# Reading a nanobody interface on a DUF4238 protein, one substitution at a time

The target is a DUF4238 domain-containing protein from Paracoccus, and the binder is a nanobody.

Target sequence: MANRSHYLPRASVISKLSVMDQALILDAHRRRLEEEAGRYVLKTCVGRREVLRSVRDRMRRLTKTANELGFWLDSEKEAT

Starting nanobody sequence: EVQLVESGGGLVQAGGSLRLSCVASGIDIQYDNMAWYRQPPGNERDWVATIIFSIIRYADSVKGRFTVSRDNAKNTLYLQMNSLEPEDTATYYCWDLIEDIWGQGTLVTVSS

In silico complex, binder last:
């Protein structure tokens, strides 16, 4: 697969690292996805929706991987 | 089918507060890119605020007075509007940037 959605290693690979290194890898990928999406907040351009859809899909997968490892990446954005 | 339904609009005195809600169905808002727009009477829709994951951006005219939040369990986006001014009078819409879907709108009238 040549698409960018598979940059993050699988949970089984990440779990072999120290807890600190696991958190650093997950946070780095989260920040990159947020930065990528943030470039399109006010932009109207060709392909904007495709990029945002791709980022949505990758963030969903990242969140699943983080949850499998026992982390919560976006708890501050959830309101009860 | 994706639907967005705004509510919480009404008549309020200048300096007052209102909280608008946008209930979503057919999507999961925690992963989507959502925005608030408003349309003053007889004018075009103006951008108010956008939320993308942990990134929130506000139009300069509302910064410090309006706050966006969401409740993922209720699949609901909120707009808390404080220190309201007559120029805030408009129909407020939520928008899903990815699906390109708008709600029906909710009218906010701010009297002096």
């Amino acid at each position: 697969m040549a698409n960018r959605s598979h940059y993050l290693p699988r949970a089984s690979v990440i779990s072999k690292l120290s807890v600190m290194d696991q958190a650093l890898i997950l946070d780095a990928h989260r920040r990159r996805l947020e930065e990528e999406a943030g470039r399109y907040v006010l932009k109207t351009c060709v392909g904007r929706r495709e990029v945002l859809r791709s980022v949505r899909d990758r963030m969903r997968r990242l969140t699943k991987t983080a949850n499998e490892l026992g982390f919560w990446l976006d708890s501050e954005k959830e309101a009860t | 089918e994706v639907q967005l339904v705004e509510s919480g609009g009404g008549l309020v005195q200048a300096g007052g507060s209102l909280r608008l809600s946008c209930v979503a169905s057919g999507i999961d808002i925690q992963y989507d890119n959502m925005a608030w727009y408003r349309q003053p009477p007889g004018n075009e829709r103006d951008w108010v605020a956008t939320i993308i994951f942990s990134i929130i951006r506000y139009a300069d005219s509302v910064k410090g007075r309006f706050t966006v939040s969401r409740d993922n369990a209720k699949n609901t986006l909120y707009l808390q509007m404080n220190s309201l001014e007559p120029e805030d009078t408009a129909t407020y819409y939520c928008w899903d940037l990815i699906e390109d879907i708008w709600g029906q709108g909710t009218l906010v009238t701010v009297s002096s």

Every structure here is a computed model, and every stated effect on binding comes from a computed interface score rather than an experiment. Residues are numbered sequentially along each chain, so nanobody positions may differ from antibody numbering schemes.

## 1. I to E at position 98

I98 sits in CDR3 of the nanobody. What happens when this nonpolar side chain becomes a negatively charged one? The model of the parent sequence gives no reliable placement, so the contacts of I98 are unknown.

The variant is inferior by the score, and the parent sequence stays as it is. E98 has no reliable placement either. The contacts therefore cannot explain the result, though a charge may simply suit this position less than a greasy side chain does.

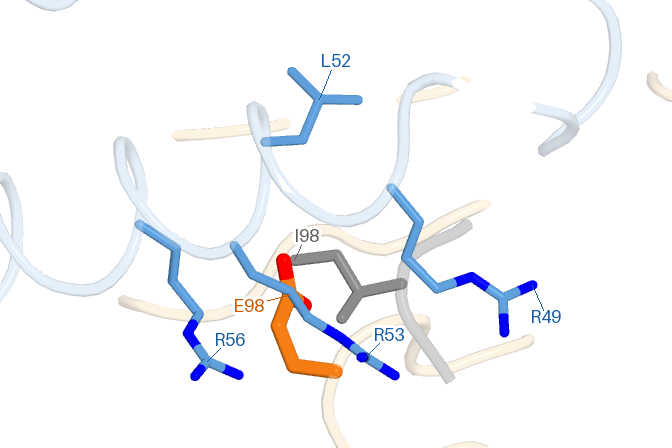
Close-up of I98E, with the old side chain in gray, the new one in orange and target residues R49, L52, R53 and R56 in blue. In every panel, a dashed line is a polar contact in that particular model; the description keeps to bonds found in a majority of the models.

## 2. E to D at position 99

The neighboring CDR3 residue, E99, is acidic. Does D, with the same charge on a shorter side chain, serve as well? Again the parent model does not show dependably what E99 touches.

Predicted binding is weaker with D99, so E99 is kept. The new model is no clearer than the old one. Since the charge is unchanged, the lost length is a reasonable suspect, but only that.

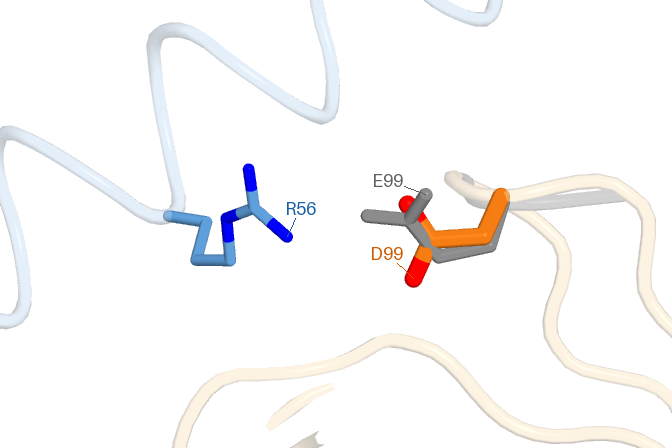
Close-up of E99D, with target residue R56.

## 3. Y to D at position 31

Y31 lies in CDR1 and is large and aromatic. D is small and negatively charged. How does the nanobody fare with that exchange, given that the contacts of Y31 are still unresolved?

The variant is predicted to bind more weakly, and Y31 remains in the parent sequence. No trustworthy pose shows D31 at work. The substitution removes an aromatic ring and adds a charge at once, so either change could be responsible.

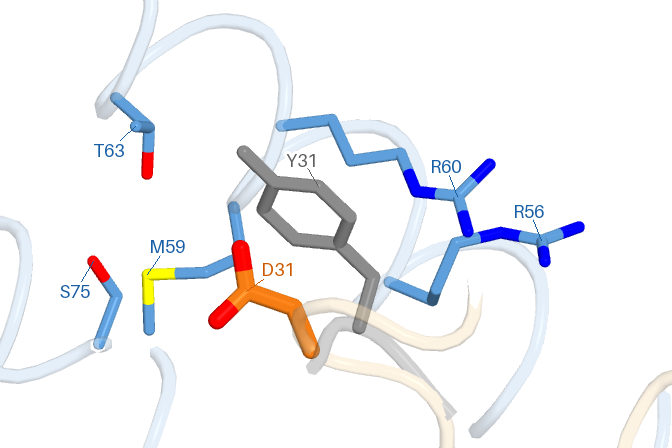
Close-up of Y31D, with target residues R56, M59, R60, T63 and S75.

## 4. I to L at position 52

In CDR2, I52 and its replacement L are both nonpolar and equal in size, differing only in where the side chain branches. Can so small a change matter? The contacts of I52 cannot be read from the parent model.

By the score the variant is superior, and it becomes the parent sequence. L52 now rests against V41, a nonpolar residue in a target loop. The L shape may fit that surface better, although without a dependable earlier pose the two cannot be compared directly.

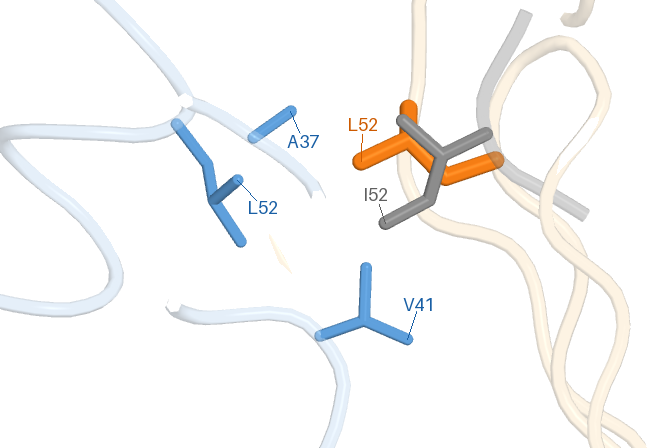
Close-up of I52L, with target residues A37, V41 and L52.

## 5. Y to F at position 58

Y58, also in CDR2, only grazes T80 at the very end of the target chain. F keeps the ring but drops the hydroxyl. What does the hydroxyl contribute?

Predicted binding is essentially unchanged, and the parent sequence keeps Y58. F58 has no lasting contact with the target. A residue that touches so little probably has little to lose.

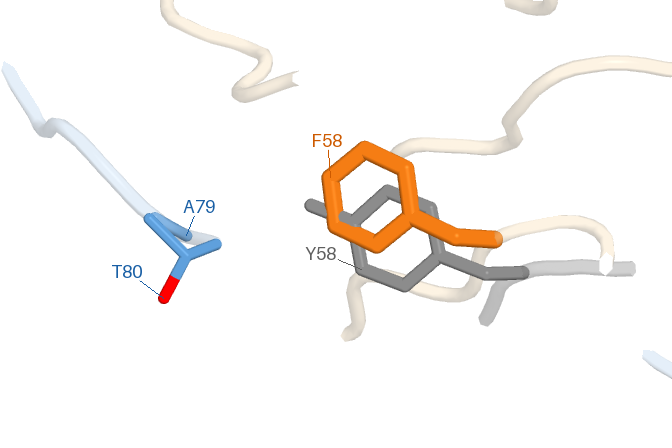
Close-up of Y58F, with target residues A79 and T80.

## 6. Y to L at position 58

The same residue, with the same faint touch on T80, now loses its ring altogether. Is a nonpolar side chain without aromaticity any different here?

The score hardly separates this variant from the parent sequence, which again stays in place. L58 makes no steady contact. Elsewhere, the side chain of N72 gives up a hydrogen bond to the backbone of the target's S75, with no visible cost. Position 58 appears to lie at the margin of the interface.

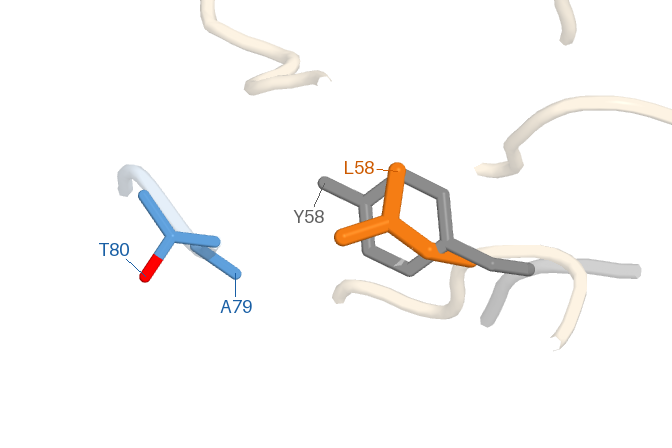
Close-up of Y58L, with target residues A79 and T80.

## 7. Y to F at position 31

Back in CDR1, Y31 can now be seen lying against R56, M59 and R60 on a target helix. F differs from it only by the missing hydroxyl. Does the polar group earn its place?

The variant is predicted to bind more tightly and becomes the new parent sequence. F31 keeps all three contacts and adds T63. A plausible reading is that the ring does the work here, and that a less polar ring suits the surface better.

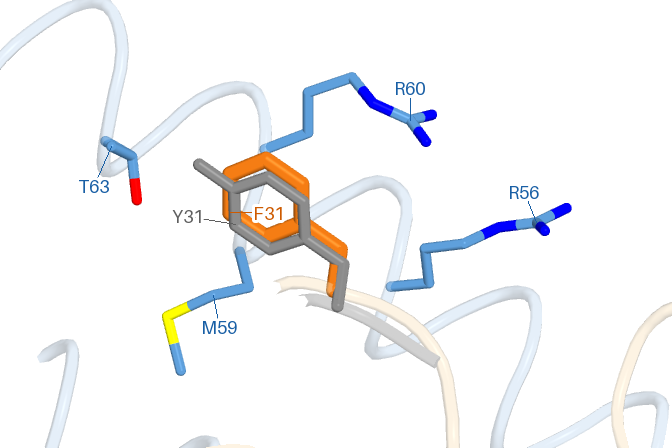
Close-up of Y31F, with target residues R56, M59, R60 and T63.

## 8. I to S at position 98

I98 is now resolved too. Its side chain packs against L52, R53 and R56 of the target, while its backbone hydrogen-bonds to R49 and R53. What if the side chain shrinks to a small, polar S?

Predicted binding is much weaker, and I98 stays. The model no longer places S98 with any assurance. S is too small and too polar to replace the nonpolar bulk of I, which probably accounts for at least part of the loss.

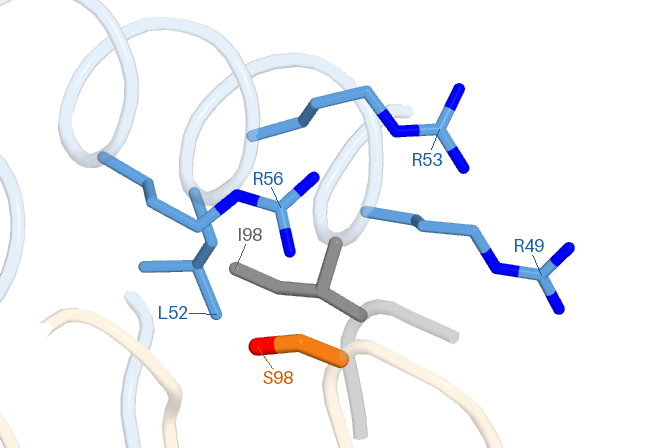
Close-up of I98S, with target residues R49, L52, R53 and R56.

## 9. I to E at position 55

I55 in CDR2 packs against the target's V41. How does a negatively charged E behave in its place?

This variant is far inferior by the score, so the parent sequence is retained. E55 ends up near the target's own E34, a like charge, even as its backbone hydrogen-bonds to that residue. The whole pose also shifts: N33 and S54 gain contacts, while L52, R57 and L97 lose some. Repulsion between the two acids is a likely contributor, but the shift prevents a clean accounting.

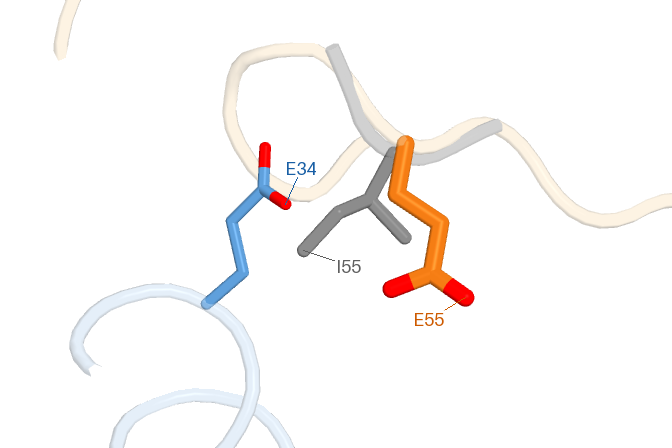
Close-up of I55E, with the old binder laid onto the new pose and target residue E34.

## 10. E to Y at position 99

E99 can now be seen forming a salt bridge with the target's R56. Could a large aromatic Y make up for the missing charge?

The variant is predicted to bind more weakly, and E99 holds its place. Y99 merely brushes R56. Nearby, I98 loses its backbone hydrogen bond to R49 and its packing on R56, and D100 comes away from R49; new contacts from N33 to V41 and from L97 to L52 do not compensate. Losing the attraction between opposite charges is the simplest explanation.

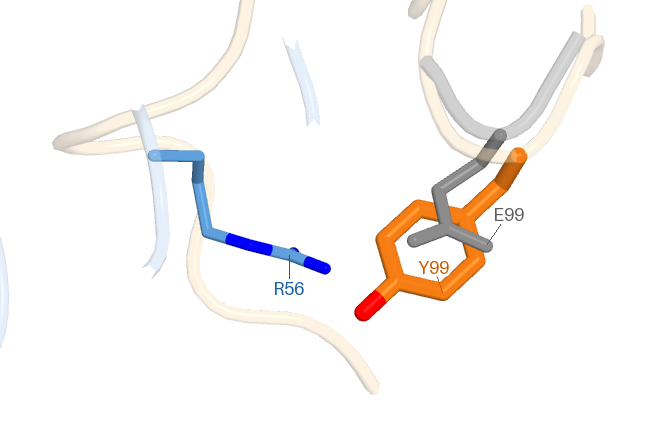
Close-up of E99Y, with target residue R56.

## 11. N to L at position 33

N33 in CDR1 packs against L52 of the target. L is similar in size but nonpolar. Which character does this spot prefer?

Predicted binding is stronger, and L33 joins the parent sequence. It keeps L52 and reaches V41 as well, while N72 and L97 also gain contacts. Both residues beneath L33 are nonpolar, so a greasy side chain is a natural match.

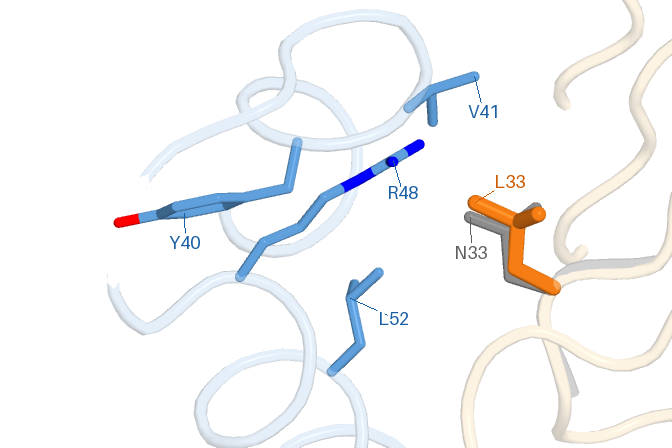
Close-up of N33L, with target residues Y40, V41, R48 and L52.

## 12. Q to R at position 30

Q30, at the edge of CDR1, has no steady contact with the target. What does a positive charge add?

By the score, the variant and its parent sequence are about equal, so Q30 stays. R30 does form a salt bridge with the target's E76, yet the prediction shows no benefit. The contacts do not say why.

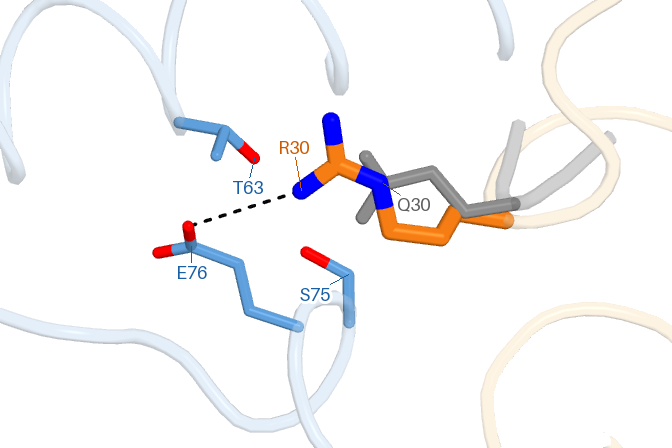
Close-up of Q30R, with target residues T63, S75 and E76.

## 13. I to S at position 98

The substitution at I98 returns, this time in a parent sequence that carries L33. I98 packs on L52, R53 and R56 and makes a backbone hydrogen bond to R53. Does the new setting soften the change?

It does not: the variant is again far inferior, and I98 remains. This time the model places S98, whose backbone bonds to both R49 and R53. Because the backbone bonds persist while the packing vanishes, the nonpolar side chain itself seems to matter. A new salt bridge from E99 to R53 does not rescue binding in the prediction.

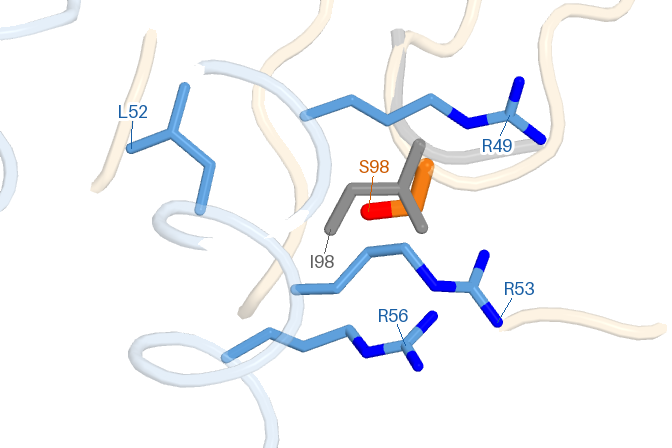
Close-up of I98S in the later parent sequence, with target residues R49, L52, R53 and R56.

## 14. I to E at position 55

I55 still packs on V41 in the current parent sequence. Is an acid here received any differently now?

Predicted binding is again much weaker, and I55 is kept. E55 once more lies near E34, the pose moves, and F31, L33 and W47 each lose a contact. As before, like charges offer a sensible partial explanation.

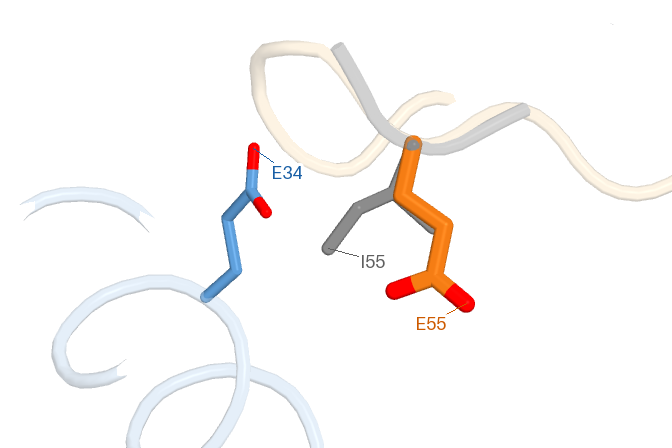
Close-up of I55E in the later parent sequence, with the old binder laid onto the new pose and target residue E34.

## 15. W to Q at position 95

W95 opens CDR3 and makes only a light touch on R49. What is lost if this large aromatic residue becomes a polar Q?

Nothing measurable in the score: the two are about level, and W95 stays. Q95 has no steady contact. Oddly, L97 also loses its packing on R48, R49 and L52, while D32 and N72 gain contacts. Whether these changes offset one another is unclear.

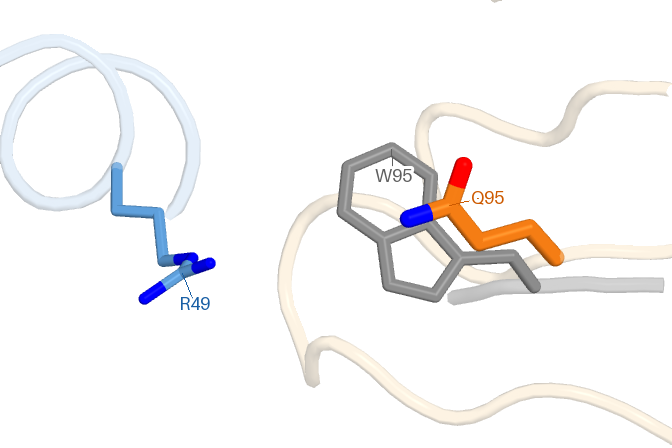
Close-up of W95Q, with target residue R49.

## 16. F to Y at position 53

F53 in CDR2 packs against E34, A37, V55 and M59 of the target. Does adding a hydroxyl to the ring alter anything?

The variant is predicted to bind about as well as the parent sequence, which is left unchanged. Y53 touches the same four residues, although N72 loses its hydrogen bond to the backbone of E76. The shared ring probably explains the similarity.

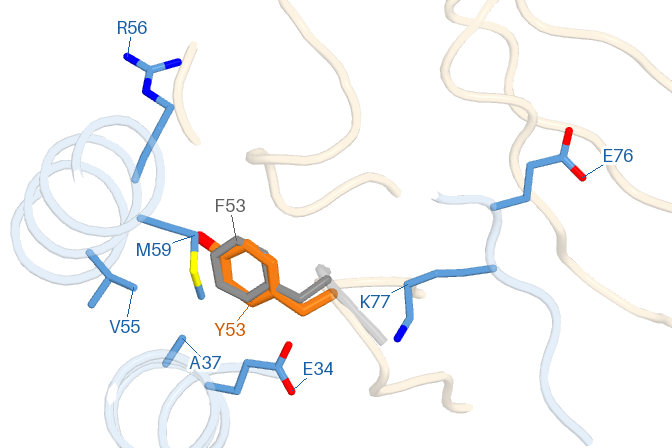
Close-up of F53Y, with target residues E34, A37, V55, R56, M59, E76 and K77.

## 17. F to R at position 53

Now the ring at position 53, with those same four contacts, gives way to a long, positively charged chain. Can R, perhaps helped by the nearby E34, stand in for it?

The variant is much inferior by the score, and F53 stays. No dependable pose remains. Three of the four residues around F53 are nonpolar, so a charged side chain is probably a poor substitute there.

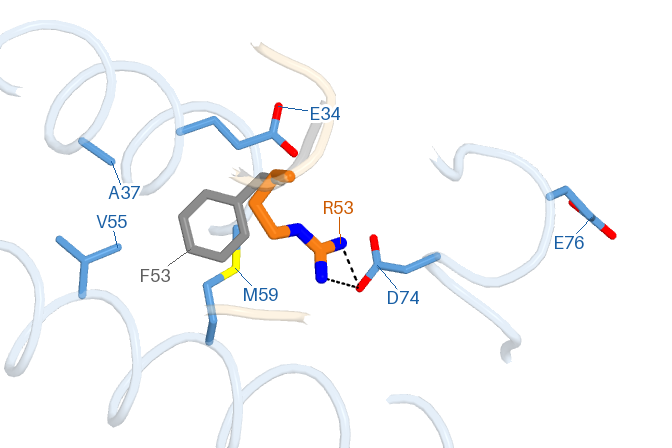
Close-up of F53R, with target residues E34, A37, V55, M59, D74 and E76.

## 18. L to Q at position 97

L97 in CDR3 packs on R48, R49 and L52 and makes a backbone hydrogen bond to R49. Can a polar Q of similar size hold the same ground?

Predicted binding is weaker, and L97 is retained. Q97 hydrogen-bonds to R48 but loses the packing and the backbone bond. L33, L52 and N72 each lose a contact too, so the effect may not be purely local. One polar bond seems a poor trade for the nonpolar contact.

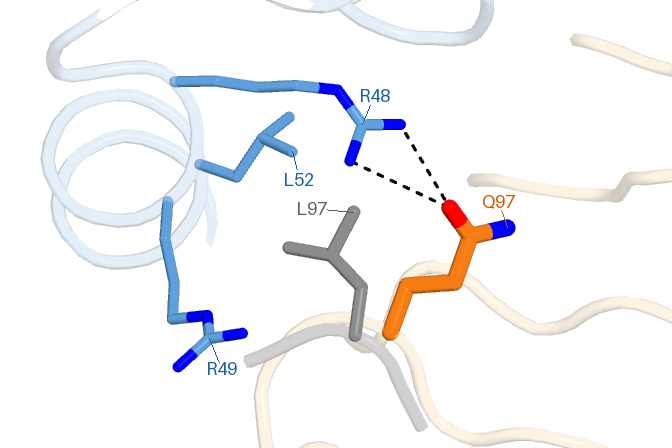
Close-up of L97Q, with target residues R48, R49 and L52.

## The resulting design

The best design carries L52, F31 and L33 together, and is predicted to bind far more tightly than the starting nanobody. Its modelled interface earns moderate confidence.

Final nanobody sequence: EVQLVESGGGLVQAGGSLRLSCVASGIDIQFDLMAWYRQPPGNERDWVATILFSIIRYADSVKGRFTVSRDNAKNTLYLQMNSLEPEDTATYYCWDLIEDIWGQGTLVTVSS

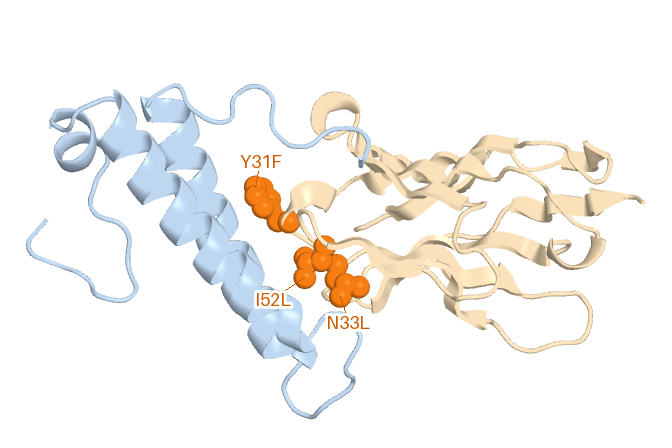
The whole final complex, with the target in pale blue, the binder in pale orange and the side chains that differ from the start as orange spheres.

## What this target wants from a binder

The predictions favor a largely nonpolar binding face with one well-placed acid. Around the target's V41, they favor nonpolar side chains at binder positions 33, 52 and 55. At 53, an aromatic ring suits the patch formed by E34, A37, V55 and M59, with or without a hydroxyl. At 31, a ring also looks valuable, and F is preferred to Y.

In CDR3, the nonpolar I98 and L97 cover L52 and the uncharged parts of neighboring arginines. E99 pairs with R56, and neither a shorter acid nor an aromatic ring replaces it in the predictions. D32 also forms a salt bridge with R56, but no substitution tests its value.

The predictions advise against an acid at 55, where E34 is close, and at 31 or 98. They also disfavor a small polar residue at 98, a positive charge at 53 and, less severely, a polar Q at 97. Positions 30, 58 and 95 tolerate the changes tried, so they appear to offer little leverage. The wider lesson is that a new contact is not automatically a gain: the salt bridge from R30 to E76 leaves the prediction unmoved, while losing nonpolar packing at the center is costly.